A nanobody against a Sphingosinicella phasin

The nanobody covered a largely helical surface of a phasin protein from Sphingosinicella, formed by two stretches of the chain. One, near the N-terminus, was polar and began with a cluster of acidic side chains; the other, further along, presented arginine, threonine, histidine and leucine.

Target sequence: MKDQTEFYQERIAAAQRAITEAVLMNVRKQAILARDRWIELARQHTHNLLEGEKVRTAKLARDAERELAAAAFGS

Starting nanobody: DVQLQASGGGSVQAGGSLRLSCVASQNISDVAPVGWYRQVPGSQRERVALIIVDGILYAGSVEGRFTISRDNAKNSIYLQMNNLKPEDSAVYYCRAWITGSYWGQGTQVTVSS

Modelled complex:
Amino acid sequence: MKDQTEFYQERIAAAQRAITEAVLMNVRKQAILARDRWIELARQHTHNLLEGEKVRTAKLARDAERELAAAAFGS
Amino acid sequence: DVQLQASGGGSVQAGGSLRLSCVASQNISDVAPVGWYRQVPGSQRERVALIIVDGILYAGSVEGRFTISRDNAKNSIYLQMNNLKPEDSAVYYCRAWITGSYWGQGTQVTVSS
């Protein structure tokens, strides 16, 4: 999975700027919805990134156990 | 516009410690993402530590040795670096997402063996 953490933070910041700059109420409401959507996408991306790290770490641990078992048996 | 002023770099022996500081020219929201990045000449700037709404992300090479923190009352971001290694030598840049993404000017860290 590609790590896009900074991309999502840039989109959240841009949406926050739109909220701050909005003069009309309906424009501000739409900007808030957009920011909240980007926050949720960022949360999902972070969750997926961390779950991927857990899977890779578990695989490395199993591979290391196999190598140690193989070395012990093959003597 | 927002200015970030980084300091605290220097030269230290391997195994030593340094504390980097970064002060913003205006208030940083306590929920605004902040981080530290580093760059060795000829390489891309890499994330070292980042505080986001979902928690703290560390580069694997620094986890357990570096701690990012913030003091919102002082508009400051810190990086405590312990057990420094020669491969930690780099220019360190703070970063904050306020009304946009802003970078500090960098502070050099040099770790000698």
């Amino acid at each position: 999975m590609k790590d896009q953490t900074e991309f999502y933070q840039e989109r959240i910041a841009a949406a926050q700027r739109a909220i701050t700059e909005a003069v009309l109420m309906n424009v501000r409401k739409q900007a808030i919805l957009a920011r909240d959507r980007w926050i949720e996408l960022a949360r999902q991306h972070t969750h997926n990134l961390l779950e991927g790290e857990k899977v890779r770490t578990a695989k490395l641990a199993r591979d290391a156990e196999r190598e140690l078992a193989a070395a012990a048996f093959g003597s | 516009d927002v200015q970030l002023q980084a300091s605290g770099g220097g030269s230290v022996q391997a195994g030593g410690s340094l504390r980097l500081s970064c002060v913003a020219s205006q208030n940083i929201s306590d929920v605004a993402p902040v981080g530290w990045y580093r760059q060795v000449p000829g390489s891309q700037r890499e994330r070292v530590a980042l505080i986001i709404v979902d928690g703290i992300l560390y580069a694997g090479s620094v986890e357990g040795r570096f701690t990012i923190s913030r003091d919102n009352a002082k508009n400051s971001i810190y990086l405590q670096m312990n057990n420094l290694k020669p491969e930690d030598s780099a220019v360190y840049y703070c970063r904050a997402w306020i009304t946009g993404s802003y970078w500090g000017q960098g502070t050099q860290v040099t770790v000698s063996s």

Residues are numbered sequentially along each chain, without an antibody numbering scheme. Every structure and every shift in binding described here was computed, and none was measured.

At the start, the binder's framework R47 formed salt bridges with target D3 and E6, and its Y37 hydrogen-bonded to E6. From CDR3, W97 lay against target E6, Q9, E10 and A13, while R95, W97 and S101 all made polar contacts with E10. CDR1 P33 rested on target Q9. In CDR2, I52 touched target Q9 and T46, and D54 paired with target R43. Each mutant was made from, and compared with, the best design so far, the incumbent.

1. When G55->L/T99->D was introduced, the predicted complex was about as tight as before. In CDR2, L55 reached target T46 and H47, where glycine had made no steady contact. In CDR3, D99 lay against target R17 with a backbone hydrogen bond, where threonine had only grazed it. These contacts brought no net benefit, and neither change was kept.

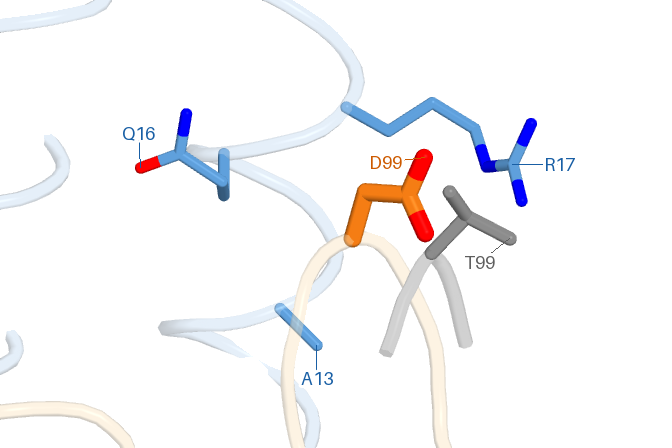
T99->D beside target A13, Q16 and R17, with the old side chain gray, the new one orange and target residues blue. Throughout, dashed lines are the polar contacts of just the one model drawn; the description keeps to bonds found in a majority of the models.

2. Modelling D54->L/T99->V suggested poorer binding, and the mutant could not be placed on the target with confidence. Leucine could not replace the salt bridge from CDR2 D54 to target R43, a plausible cost, though the effect of valine at 99 could not be separated from it.

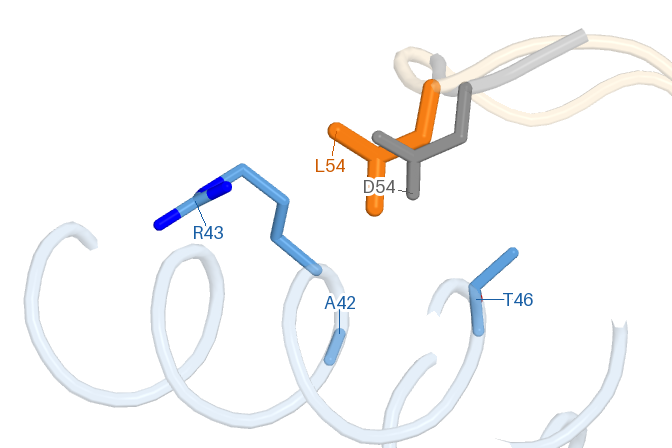
D54->L with target A42, R43 and T46.

3. The L57->I/R95->E mutant's predicted grip was far looser, with no reliable docked structure. CDR2 L57 had only brushed target T5 and L50, whereas R95 had formed a salt bridge with E10. Turning that partner into an acid, facing an already acidic surface, was the likelier cause.

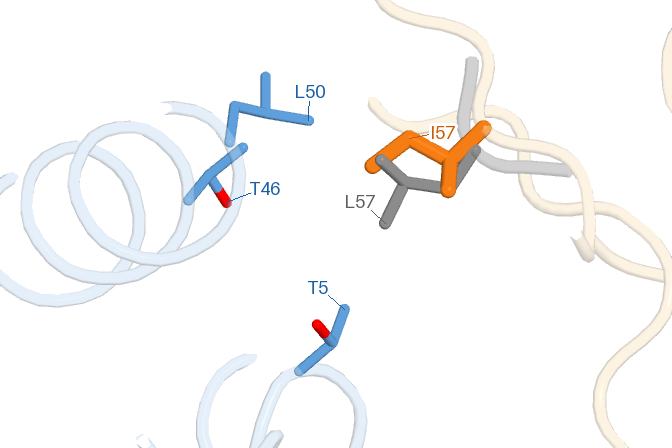
L57->I, overlaid on the earlier design's pose, with target T5, T46 and L50.

4. The expected effect of P33->S/G100->S was stronger binding. S33 kept proline's packing against target Q9 and added a hydrogen bond, as a hydroxyl can with a glutamine amide. S100 stayed marginal, near target A13 and R17, while its neighbour T99 gained contact with Q16. The new bond was an attractive explanation, but either change could have contributed. This mutant became the incumbent.

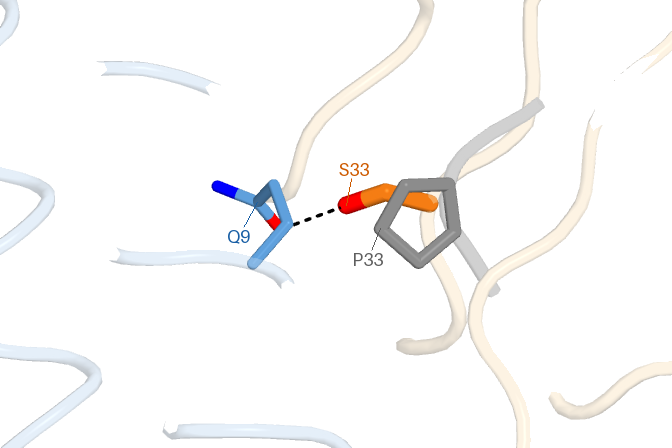
P33->S with target Q9.

5. The G55->L mutant gained predicted affinity. Where glycine had offered no side chain, leucine packed against target R43, T46 and H47, and binder V53 also came onto R43. Branched hydrocarbon probably suited the arginine stem, threonine methyl and histidine ring. The change was carried forward; its neutral showing in mutant 1 could have reflected D99 or the different background.

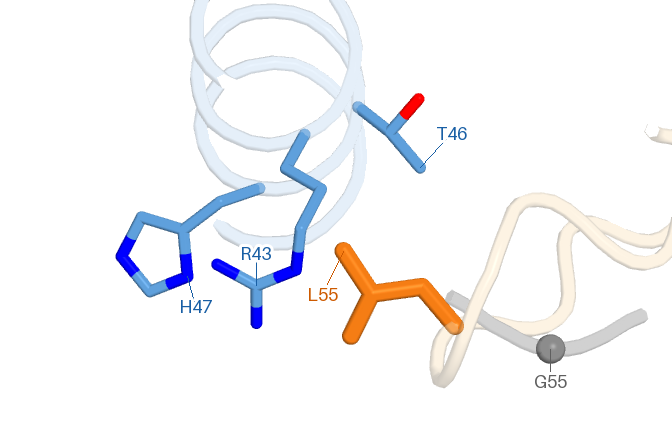
G55->L with target R43, T46 and H47.

6. The I98->T mutant was predicted to bind about equally well. Both side chains only skimmed target A13 and Q16, so a smaller, more polar residue at this CDR3 position apparently had little to lose or gain. The incumbent stood.

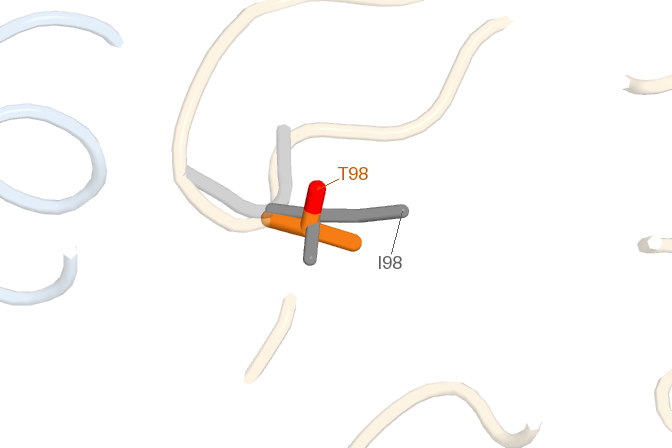
I98->T, with no target residue near enough to be drawn.

7. With L55->F/T99->V, the modelled complex was weaker. F55 retained target R43 but lost T46 and H47, and binder I52 and V53 left T46 and R43, respectively. V99 still touched target R17, but without threonine's backbone hydrogen bond or its contact with Q16. A few new contacts elsewhere did not compensate. The rigid ring may have fitted less well than leucine, but both sites lost ground.

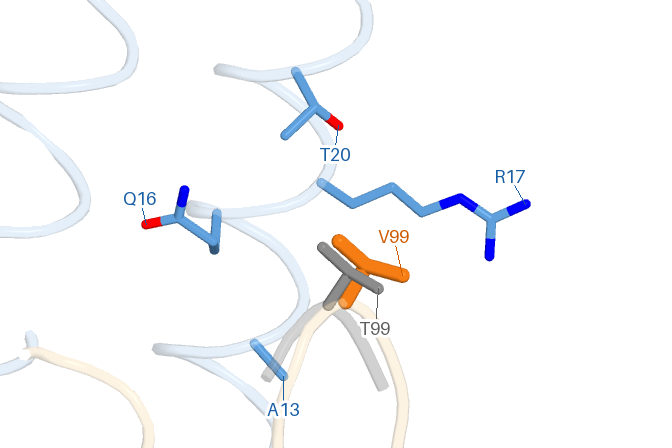
T99->V with target A13, Q16, R17 and T20.

8. The calculation for W97->R suggested much poorer binding and gave no trustworthy pose. Tryptophan had spread across target E6, Q9 and E10 and hydrogen-bonded to E10. Arginine might seem a natural partner for those acids, but its charge apparently could not substitute for a broad, rigid ring that both packed and donated a bond.

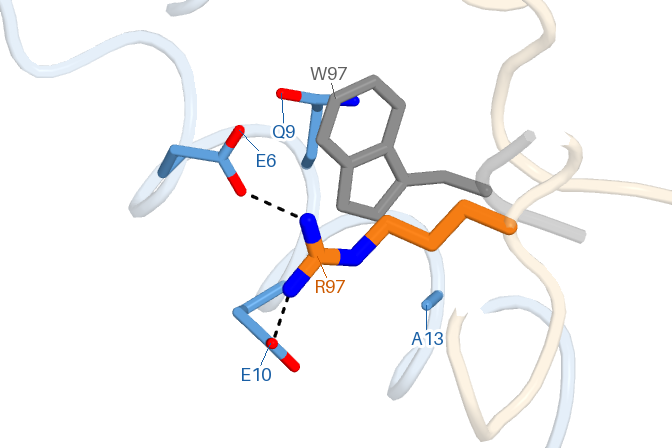
W97->R with target E6, Q9, E10 and A13.

9. The S33->V mutant's computed grip was far looser than the incumbent's. Valine still packed on target Q9 but could not hydrogen-bond to it, and binder V31 lost its contact with target I39. As a lone change, this argued that position 33 needed polar character as well as packing.

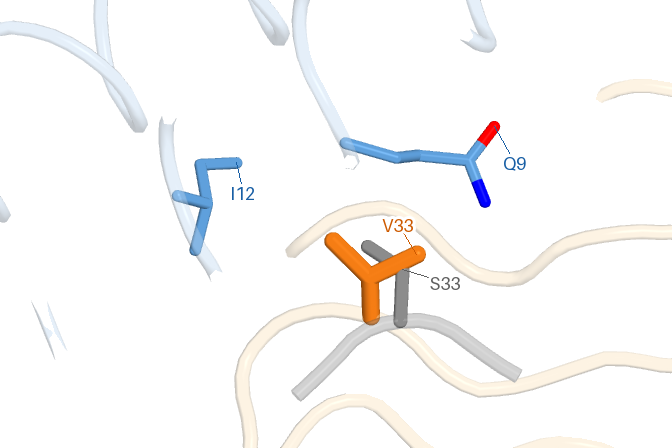
S33->V with target Q9 and I12.

10. The predicted effect of V53->I/S101->Y was much weaker binding. I53 lay against target I39 instead of R43, while binder V31 lost I39 and L55 lost R43. Y101 hardly touched target E10, as was by then true of serine, but the bond from W97 to E10 disappeared. Either enlargement could have unsettled its neighbours.

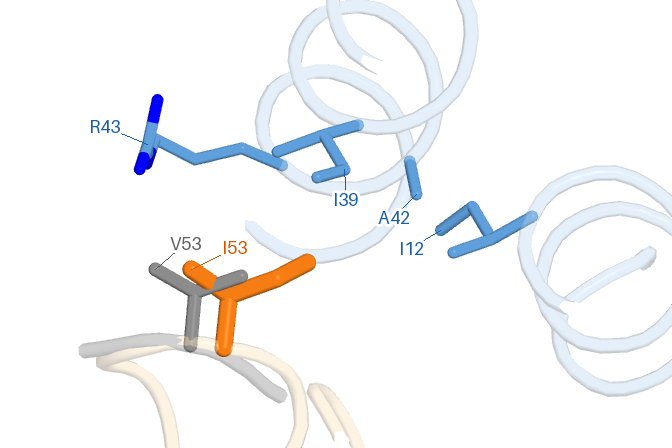
V53->I with target I12, I39, A42 and R43.

11. The I98->M/S101->P mutant lost a great deal of predicted affinity. Both positions remained at the fringe of the interface, yet W97 lost its packing and hydrogen bond with target E10, and V31 left target I39. Proline may have distorted CDR3, although methionine could not be excluded. Both mutants that replaced S101 had broken the same tryptophan bond, suggesting a supporting role for the serine.

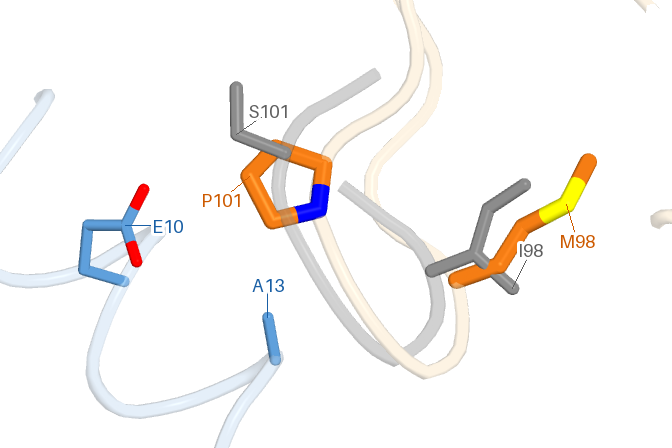
I98->M/S101->P with target E10 and A13.

12. The L55->P/S100->L mutant was expected to bind worse. Proline kept target R43 and T46 but fell short of H47. Binder V53 lost R43, and the hydrogen bond that binder R47 made to target T5 in the incumbent gave way to packing. L100 remained as peripheral as serine, so the visible losses pointed, tentatively, to the shorter, constrained residue at 55.

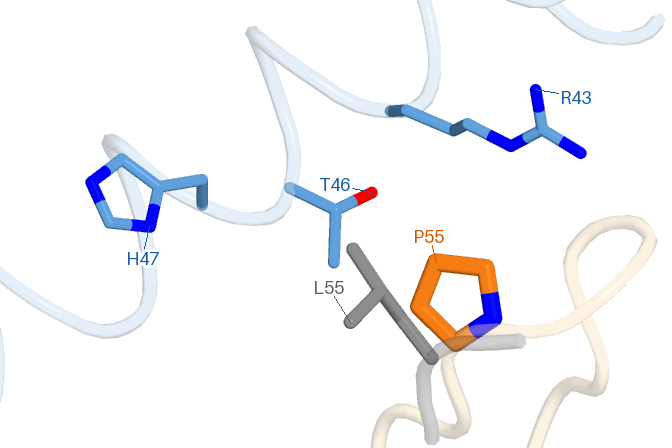
L55->P with target R43, T46 and H47.

13. When T99->S/S100->D was introduced, the predicted complex was weaker. S99 preserved the packing and backbone bond with target R17 but, lacking threonine's methyl, no longer packed on Q16. D100 brought a negative charge close to target E10. Lost packing and repulsion were both reasonable explanations.

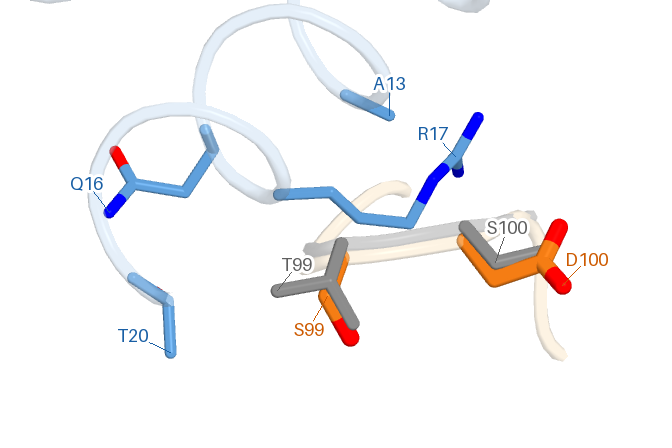
T99->S/S100->D with target A13, Q16, R17 and T20.

14. Modelling S33->T/L57->F pointed to poorer binding. T33 held the same packing and hydrogen bond with target Q9 as serine. F57 only brushed target L50, losing leucine's light touches on T5 and L49, while the R47 bond to target T5 and the V53 contact with target R43 disappeared. The bulkier ring was the more obvious suspect, though it was not tested alone.

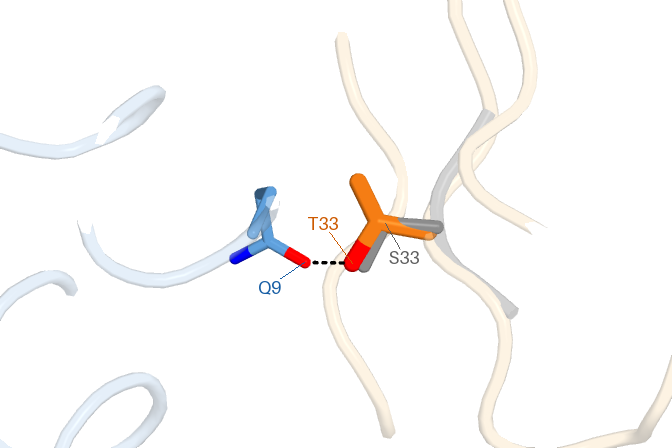
S33->T with target Q9.

15. The S33->G/I52->K mutant's modelled grip was far looser. Glycine gave up the hydrogen bond and nearly all contact with target Q9. K52 stretched across target T5, Q9, A42 and T46, bonding to T46, and the backbone of binder A32 picked up Q9. However, V31 and V53 lost target I39 and R43. The new contacts may have been outweighed by the missing hydroxyl or the cost of partly burying a lysine.

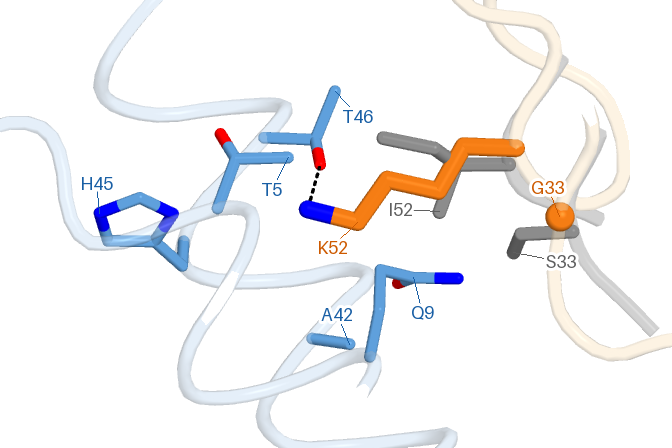
S33->G/I52->K with target T5, Q9, A42, H45 and T46.

16. The computed effect of V31->N was that binding grew neither stronger nor weaker. Asparagine packed on target I39 as valine had, and binder L55 gained contact with target L50. This CDR1 contact seemed not to require a hydrophobic side chain. The incumbent was retained.

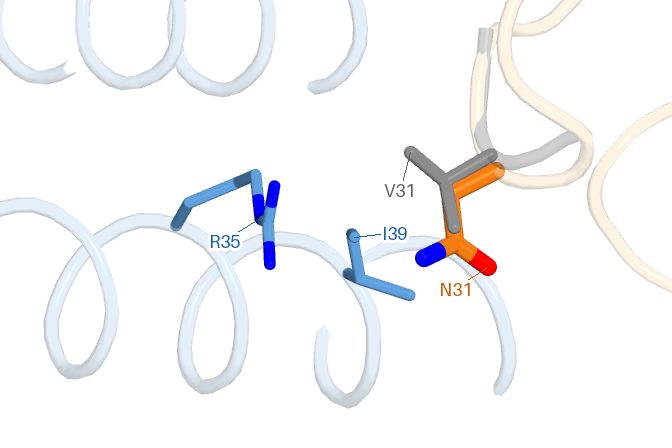
V31->N with target R35 and I39.

17. The S33->H mutant lost much of its predicted affinity. Histidine packed on target Q9 and reached I12, but made no hydrogen bond to Q9, and V31 again lost target I39. New packing by binder I52 and D54 did not make up for this. Polarity alone was apparently insufficient; the ring was probably too large to bond where serine had.

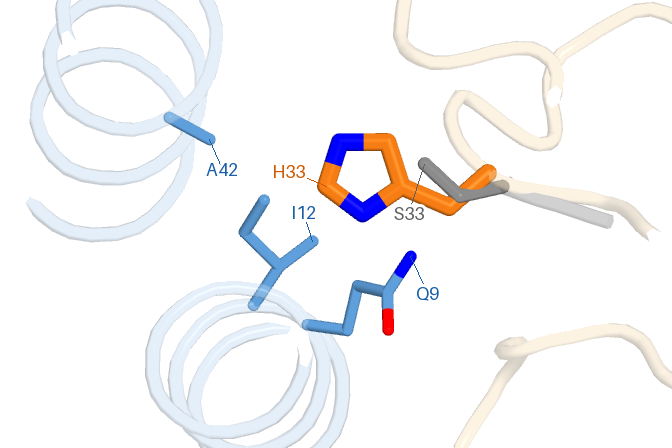
S33->H with target Q9, I12 and A42.

18. The S33->T/Y58->A mutant was predicted to bind better. T33 kept the hydrogen bond and packing with target Q9. Neither tyrosine nor alanine at CDR2 position 58 made steady target contact, but neighbouring L57 now packed on target T5. Removing the ring may have let CDR2 settle, though neither change could be credited alone. The result strengthened the suspicion against F57 in mutant 14, and both changes were kept.

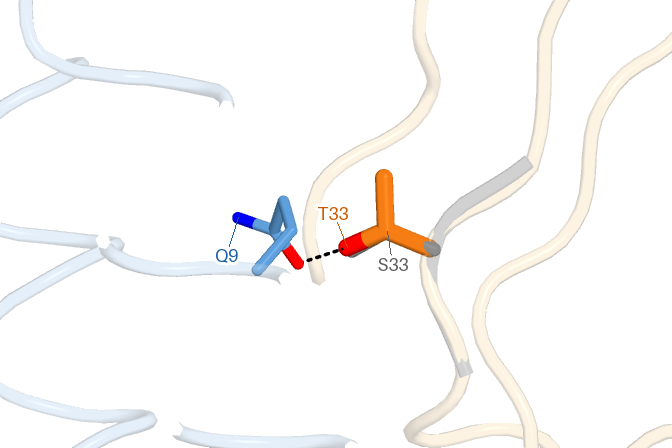
S33->T with target Q9.

That mutant was the best design of the run, differing from the start by P33->T/G55->L/Y58->A/G100->S. It had a confidently modelled interface and was predicted to bind far better than the starting nanobody.

Final nanobody: DVQLQASGGGSVQAGGSLRLSCVASQNISDVATVGWYRQVPGSQRERVALIIVDLILAAGSVEGRFTISRDNAKNSIYLQMNNLKPEDSAVYYCRAWITSSYWGQGTQVTVSS

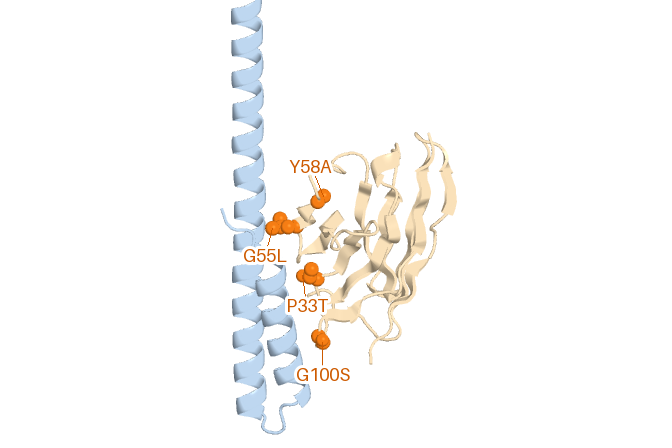
The whole final complex, with the target pale blue, the binder pale orange and side chains that differ from the start as orange spheres.

Against the target's acidic patch, the predictions favored tryptophan at binder position 97, spanning E6, Q9, E10 and A13, with R95 paired to E10. Framework R47 and Y37 held target D3 and E6, although neither was varied. Target Q9 was best served by a small hydroxyl side chain at 33, serine or threonine. Threonine at 99 covered target Q16 and R17.

On the other stretch, the predictions favored leucine at 55 against target R43, T46 and H47. The best design surrounded it with I52 on T46, V53 and D54 on R43, and L57 on T5 and L50, preferences that rested only on paired changes. It also carried alanine at 58 and serine at 100, neither tested alone. Position 31 tolerated asparagine and 98 threonine, without benefit.

The clearest things to avoid were arginine at 97 and valine or histidine at 33. Paired changes also cautioned against acids near target E10, rings at 55 or 57, lysine at 52 and replacing S101. Throughout, extra contacts were no guarantee of better predicted binding, particularly when the hydrogen bonds to target Q9 or E10 were lost.